# Fitting a nanobody to a methionine-rich helical surface

Methionines and aromatic rings offer a binder plenty of greasy surface but few directional bonds. The problem at this site was to cover such a surface closely while accommodating the charged side chains around it. The target was an AraC/XylS-type helix-turn-helix domain-containing protein from Acinetobacter, and the binder was a nanobody.

Target sequence: MDFIELRLDYLHQHPADQSSLQQLAERVNLTERTLARYSQKELGMSLHEWRQRLKVMQAMSLLNAAHSVESIAFDLGYANASAFINMFKRWMGSTPDQFRKRYTVNE

Starting nanobody: QVQLQESGGGLVMTGGSLRLSCAVSGRTFSLFVSAWFRQAPGKEREFVSGMFVFVDFTYSADSVKDRFTISRDKTKNTVYLQMNSLKPEDTAVYYCAAARGLDIERLMGASGMDYWGQGTQVTVSS

Predicted starting complex, target first:
Amino acid sequence: MDFIELRLDYLHQHPADQSSLQQLAERVNLTERTLARYSQKELGMSLHEWRQRLKVMQAMSLLNAAHSVESIAFDLGYANASAFINMFKRWMGSTPDQFRKRYTVNE
Amino acid sequence: QVQLQESGGGLVMTGGSLRLSCAVSGRTFSLFVSAWFRQAPGKEREFVSGMFVFVDFTYSADSVKDRFTISRDKTKNTVYLQMNSLKPEDTAVYYCAAARGLDIERLMGASGMDYWGQGTQVTVSS
Repeated sequence: MDFIELRLDYLHQHPADQSSLQQLAERVNLTERTLARYSQKELGMSLHEWRQRLKVMQAMSLLNAAHSVESIAFDLGYANASAFINMFKRWMGSTPDQFRKRYTVNE
Repeated sequence: QVQLQESGGGLVMTGGSLRLSCAVSGRTFSLFVSAWFRQAPGKEREFVSGMFVFVDFTYSADSVKDRFTISRDKTKNTVYLQMNSLKPEDTAVYYCAAARGLDIERLMGASGMDYWGQGTQVTVSS
């Protein structure tokens, strides 16, 4: 089990976590630079980018479970619904409401 | 790196069922999507079914969504395609694929995938 897997499990369980790269590095006794290097090597992207994509996927699950966009934004640690909507659209190519209408309900 | 290996293809009669497997190995934490594509002779590789592996969300082409089901066994790191009510037009080489992207519209195209298996032949006879 390498350190990335442990951090991914933690972040998956704590989607609203706002820990900086420095704080995460300290938890595993690494420098910020070393954690960033390992993340890039293991993930092929920065840990920050990976965390954003994890939030998008968790949002998909919550949208499929009929949660409101406002409650999802709060659960994922966004300051407001607009910030969440912009992030989601950036990664998914559609807004949360468009995604729910197209992919989560077949009625 | 990432390696994908399909198995379970073969010959089946119209109306029959078949389950394909895809063993996924390597650095898998950056792979957010697993999908199945197929290619019939003389045709382009086309999307069949996909899923987001960290959540319980699947999506499928309209032509198969009532008959084919994608699933995953995370303990074996294996993705499945259950194919029911098979028709001769389902005859194709079936490919397992994986992606790091999240844009579902791009993920329905082969260019949206980052890794591919070697394929497994499915032949549906009448």

All structures and binding outcomes here were predicted by computer, not measured. Residues are numbered sequentially along each chain, without an antibody numbering scheme. Target residues are labelled as such, and all others belong to the nanobody. Each mutant was built from and compared with the best design so far, the incumbent.

## 1. V55G/D103N

V55 in CDR2 rested on target M57 and S61, and D103 in CDR3 on target M92. The mutant ranked far lower, with no reliable binding pose. Glycine's missing side chain may have left a gap, but the lost charge at 103 could also have mattered.

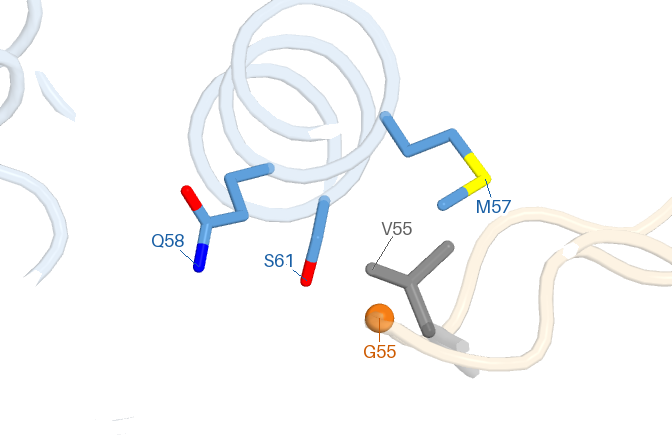
V55G near target M57 and S61, with the old side chain gray, the new one orange and target residues blue. The close-ups each come from a single predicted structure, whose polar contacts are dashed; the text follows the consensus of the predictions, so the two can differ.

## 2. V55M/F57I/L102Y

Like V55, these neighbours covered the central patch: F57 touched target M60, F99 and Y103, and L102 touched target R53, V56 and M57. Predicted affinity fell sharply, and the model could not place the nanobody with confidence. Reshaping these side chains together probably spoiled the fit.

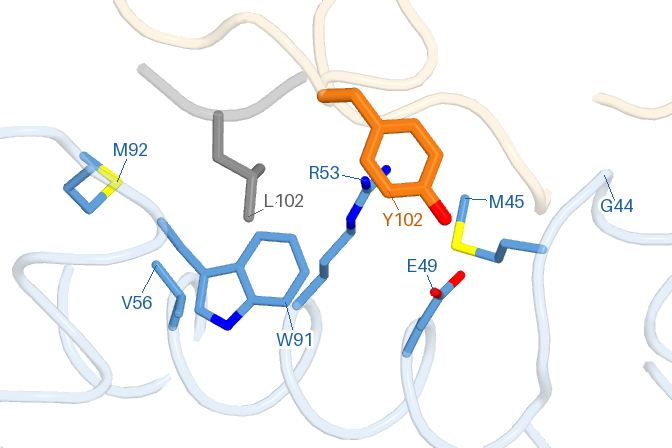
L102Y, laid onto the earlier pose, near target R53, V56 and W91.

## 3. R27L/F29L/R100S

In CDR1, R27 sat near the like charge of target K41, while F29 touched target E5 and L8 and hydrogen-bonded through its backbone to target W50. R100 made a backbone hydrogen bond to target R53.

This mutant ranked higher and became the incumbent. L27 lay against target E42 and L43, L29 moved onto target L43, and both backbone bonds survived. E105 also gained packing against target Y103. Removing positive charge near target K41 and R53 plausibly helped, though no change was tested alone.

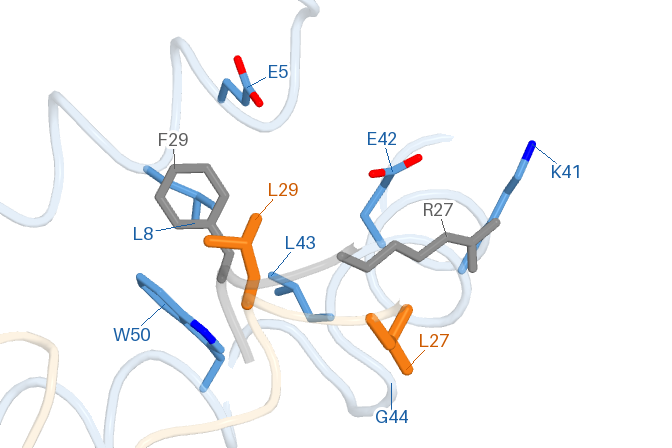
F29L and R27L near target K41, E42, L43 and W50.

## 4. L29M/S30M/S100D

L29 held target L43 and W50, S30 grazed target L43 and M45, and S100 bonded to target R53. The changes were predicted to weaken binding. D100 added a salt bridge to target R53, but M29 traded its contacts for target R7, M30 made only glancing contact, and E105 and M108 stopped packing on target Y103. The new charge pair apparently could not offset these losses.

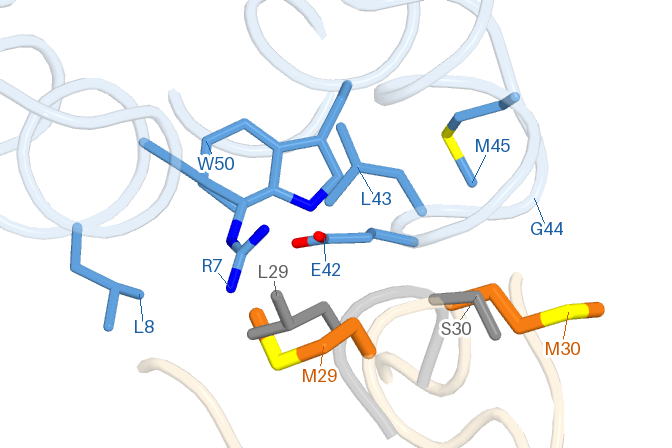
L29M and S30M near target R7, L43 and M45.

## 5. L27R/V55I/A99S

L27 touched target E42 and L43, V55 touched target M57 and S61, and A99 had no lasting contact. The ranking hardly moved, so the incumbent stayed. R27 now formed a salt bridge with target E42 and a hydrogen bond to the backbone of target K41, while I55 reached target M60. Arginine could thus be accommodated at 27, although gains and losses may have cancelled.

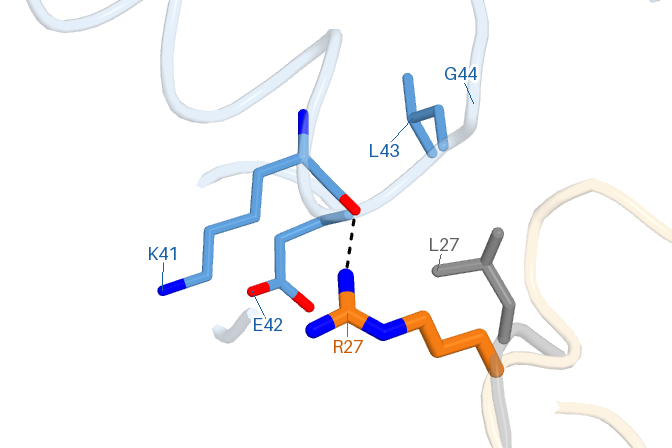
L27R near target K41 and E42.

## 6. L27I/S30T

L27 lay on target E42 and L43, beside which S30 made only light contact. The mutant ranked worse. T30 settled against target L43, but I27 had no stable partner. Branching close to the backbone may have cost position 27 its reach.

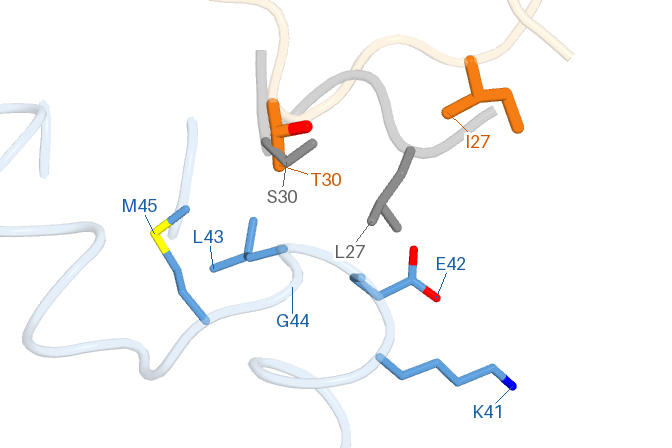
S30T and L27I near target E42, L43 and M45.

## 7. F32L/F54K

F32 spanned target M45, W50, R53 and M57, and F54 leaned on target M57. Predicted affinity was lower. K54 still met target M57, but L32 missed target M45, and L29 lost its bond to target W50. Leucine was probably too small to replace the ring, and lysine may have suited its greasy surroundings poorly.

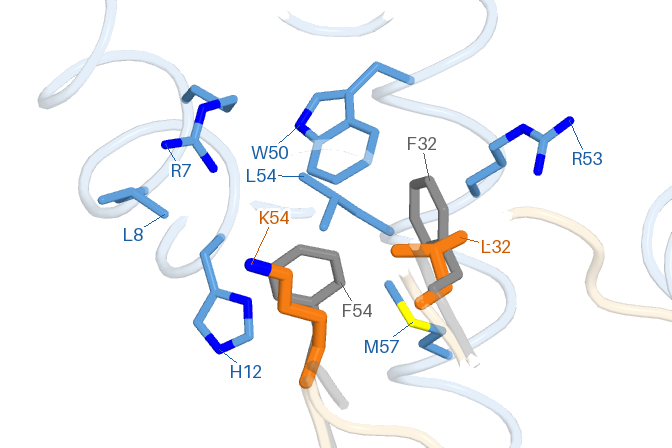
F32L and F54K near target W50, R53 and M57.

## 8. S30Y/F32R

S30 skimmed target L43 and M45, next to the broad footprint of F32. This pair ranked much worse. Y30 found target W50, but R32 only brushed target M57, and L29 let go of target L43 and W50. A positive charge in a hydrophobic site beside target R53 was a likely liability.

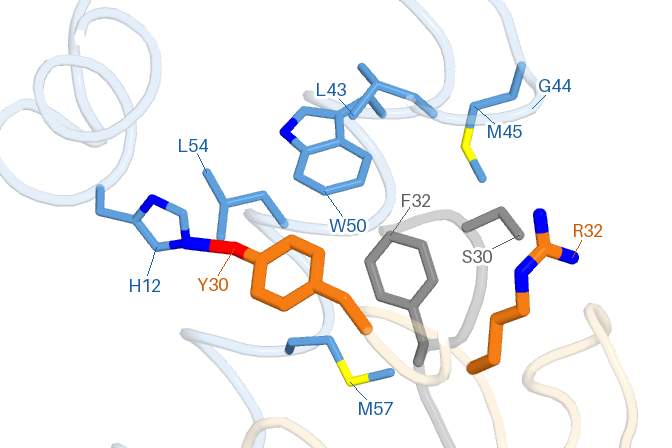
F32R and S30Y near target M45, W50 and M57.

## 9. F32M/L102W

F32 and L102 both pressed on target R53 and M57, with F32 also covering target M45 and W50. The mutant was predicted to weaken binding greatly. M32 lost the latter contacts, while W102 left target M57 and reached target W91 and M92. The L29 backbone bond disappeared again, suggesting that the F32 ring helped seat CDR1.

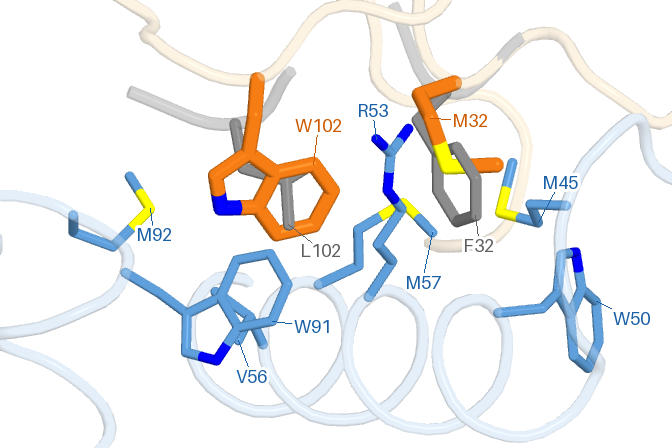
L102W and F32M near target R53, M57 and W91.

## 10. S30I/S100Q

S30 lightly touched target L43 and M45, and S100 bonded to target R53. The result ranked lower. I30 packed against target L43 and Q100 kept the backbone bond, but E105 and M108 lost their packing on target Y103. That loss had also accompanied D100, hinting that position 100 influenced how CDR3 sat.

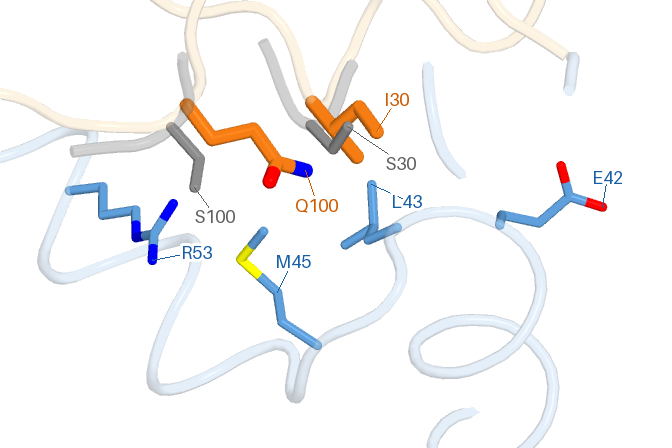
S30I and S100Q near target L43 and R53.

## 11. S30G/F52P

S30 contributed little contact, whereas F52 covered target M57 and M60. Predicted affinity dropped. G30 remained peripheral and P52 touched the same methionines, so the contacts offered little explanation. Both replacements could have altered loop shape.

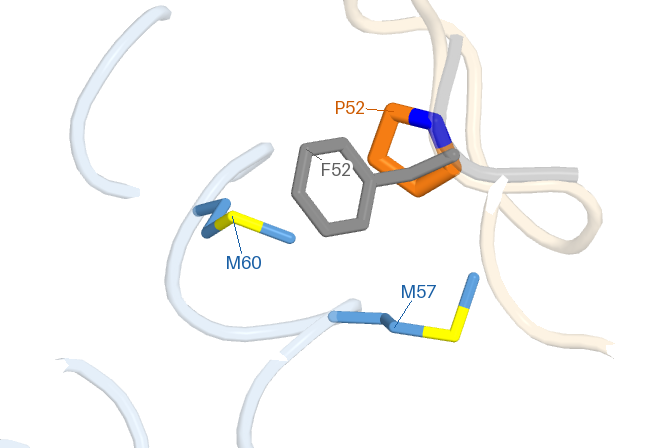
F52P near target M57 and M60.

## 12. L27R/V33T/V55F

L27 touched target E42 and L43, V33 had no persistent partner, and V55 met target M57 and S61. The mutant ranked below the incumbent. F55 reached target M60, but R27 formed no salt bridge this time, and packing by E105 and M108 on target Y103 was lost. The cause could not be narrowed to one change.

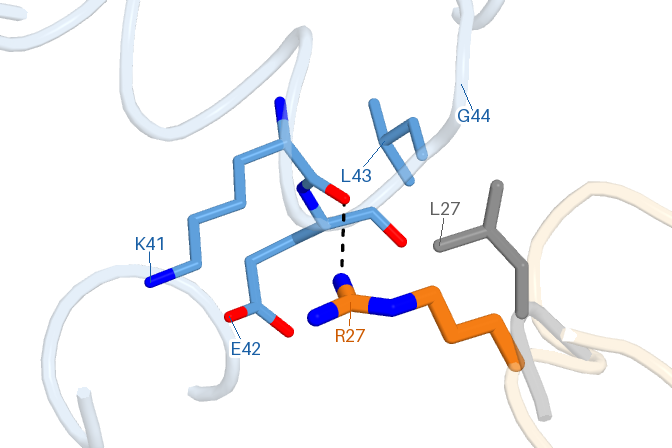
L27R near target K41 and E42.

## 13. V55M/E105L

V55 sat on target M57 and S61, while E105 formed a salt bridge with target R102 and both bonded to and packed on target Y103. The mutant ranked far lower and yielded no dependable pose. Leucine could make neither polar interaction, but M55 had also been present in the poorly placed mutant 2, so either change may have been responsible.

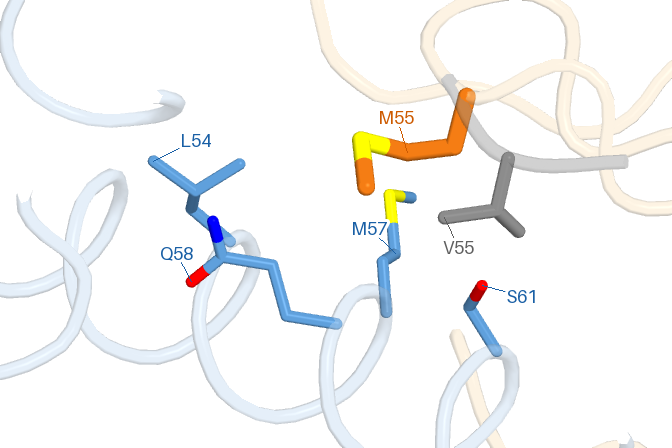
V55M near target M57 and S61.

## 14. F54Y/V55I

Both F54 and V55 touched target M57, and V55 also met target S61. The pair was predicted to strengthen binding and was carried forward. Y54 extended to target W50, and I55 added target M60. These small enlargements seemingly widened coverage while preserving shape. Since I55 had appeared in the neutral mutant 5, the gain may have needed Y54.

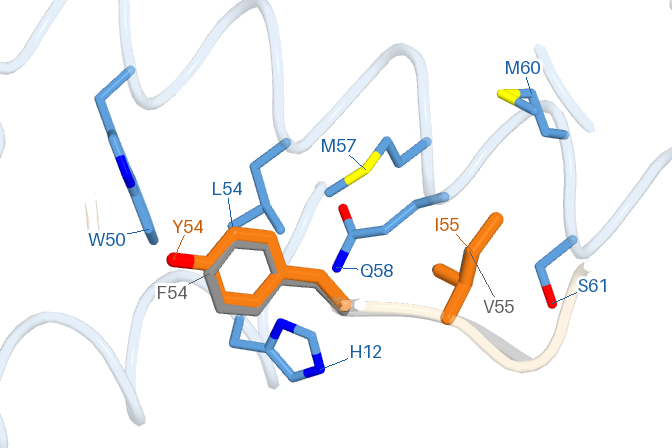
F54Y and V55I near target W50, M57 and M60.

## 15. L27I/Y54V

In the new incumbent, L27 lay on target E42 and G44, and Y54 on target W50 and M57. Predicted affinity was far lower. I27 again lacked steady contact, and V54 lost target W50. Although L31 gained target L43 and W50, L29 lost both, suggesting that the shorter-reaching side chains let CDR1 slip.

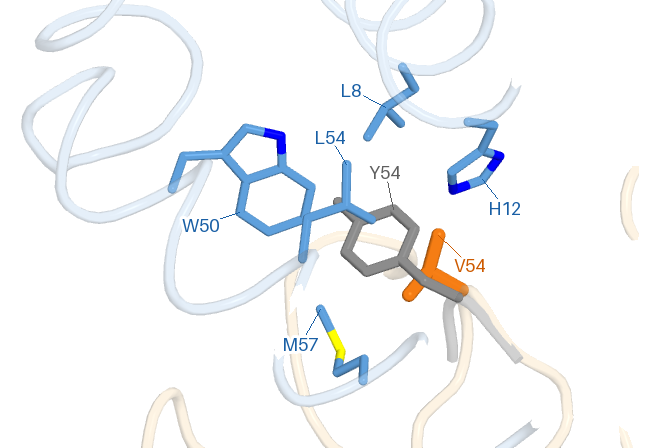
Y54V near target W50 and M57.

## 16. S30W/L31V

S30 still only skirted target L43 and M45, and L31 made no regular contact. This mutant ranked better and replaced the incumbent. W30 lay across target G44 and M45, V31 stayed clear, and I104 gained target M92. Tryptophan's broad face may have covered this loop better than earlier replacements at 30, though V31 could have helped indirectly.

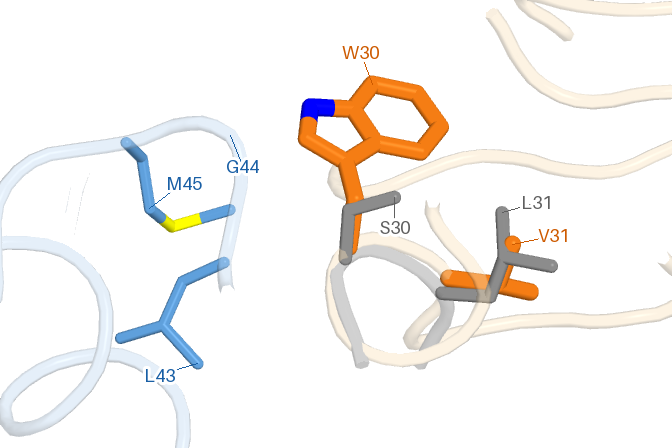
S30W and L31V near target L43, G44 and M45.

## 17. F52D/L102Y

F52 covered target M57 and M60, and L102 fitted against target R53, V56 and M57. The mutant ranked far worse, with no trustworthy pose. Aspartate would be costly to bury against methionines, and tyrosine may have crowded position 102, where every aromatic replacement belonged to a steep decline.

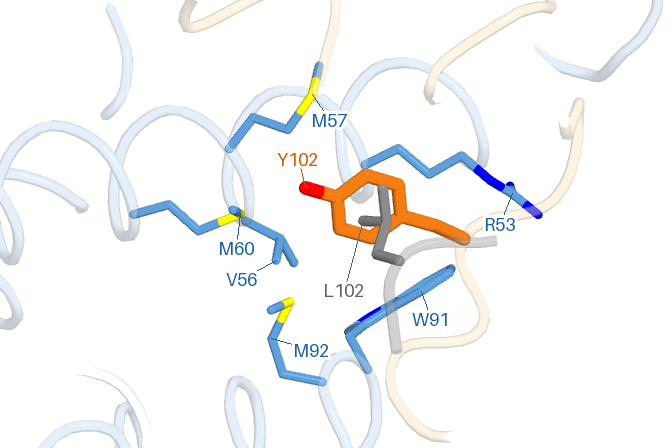
L102Y, laid onto the earlier pose, near target R53, V56 and M57.

## The resulting design

Mutant 16 was the best overall, combining R27L/F29L/R100S, F54Y/V55I and S30W/L31V. It ranked far above the start, with a confidently predicted interface.

Final nanobody: QVQLQESGGGLVMTGGSLRLSCAVSGLTLWVFVSAWFRQAPGKEREFVSGMFVYIDFTYSADSVKDRFTISRDKTKNTVYLQMNSLKPEDTAVYYCAAASGLDIERLMGASGMDYWGQGTQVTVSS

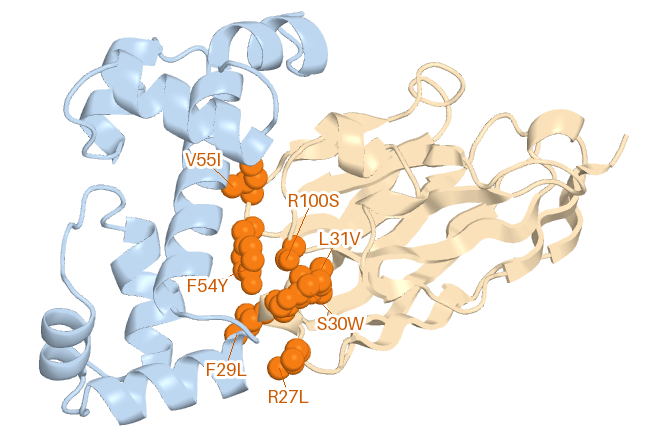
The final complex, with the target pale blue, the nanobody pale orange and side chains that differ from the start as orange spheres.

## What this target wants

The predictions favored hydrophobic cover over target W50, M57 and M60: rings at F32, F52, Y54 and F57, with aliphatic I55 and L102 beside them. Along target E42 to M45, they favored leucines at 27 and 29 and a broad tryptophan at 30, with the backbone bond from L29 to target W50 intact. In CDR3, they favored a small, neutral S100 by target R53, D103 and I104 against target M92, and E105 paired with target R102.

Because changes came in groups, the warnings are inferences. The predictions disfavored charges or smaller side chains in place of the central rings, aromatics at 102, isoleucine at 27, and glycine or methionine at 55. An added salt bridge did not by itself guarantee higher predicted affinity, and the favored designs extended their packing while keeping the core contacts.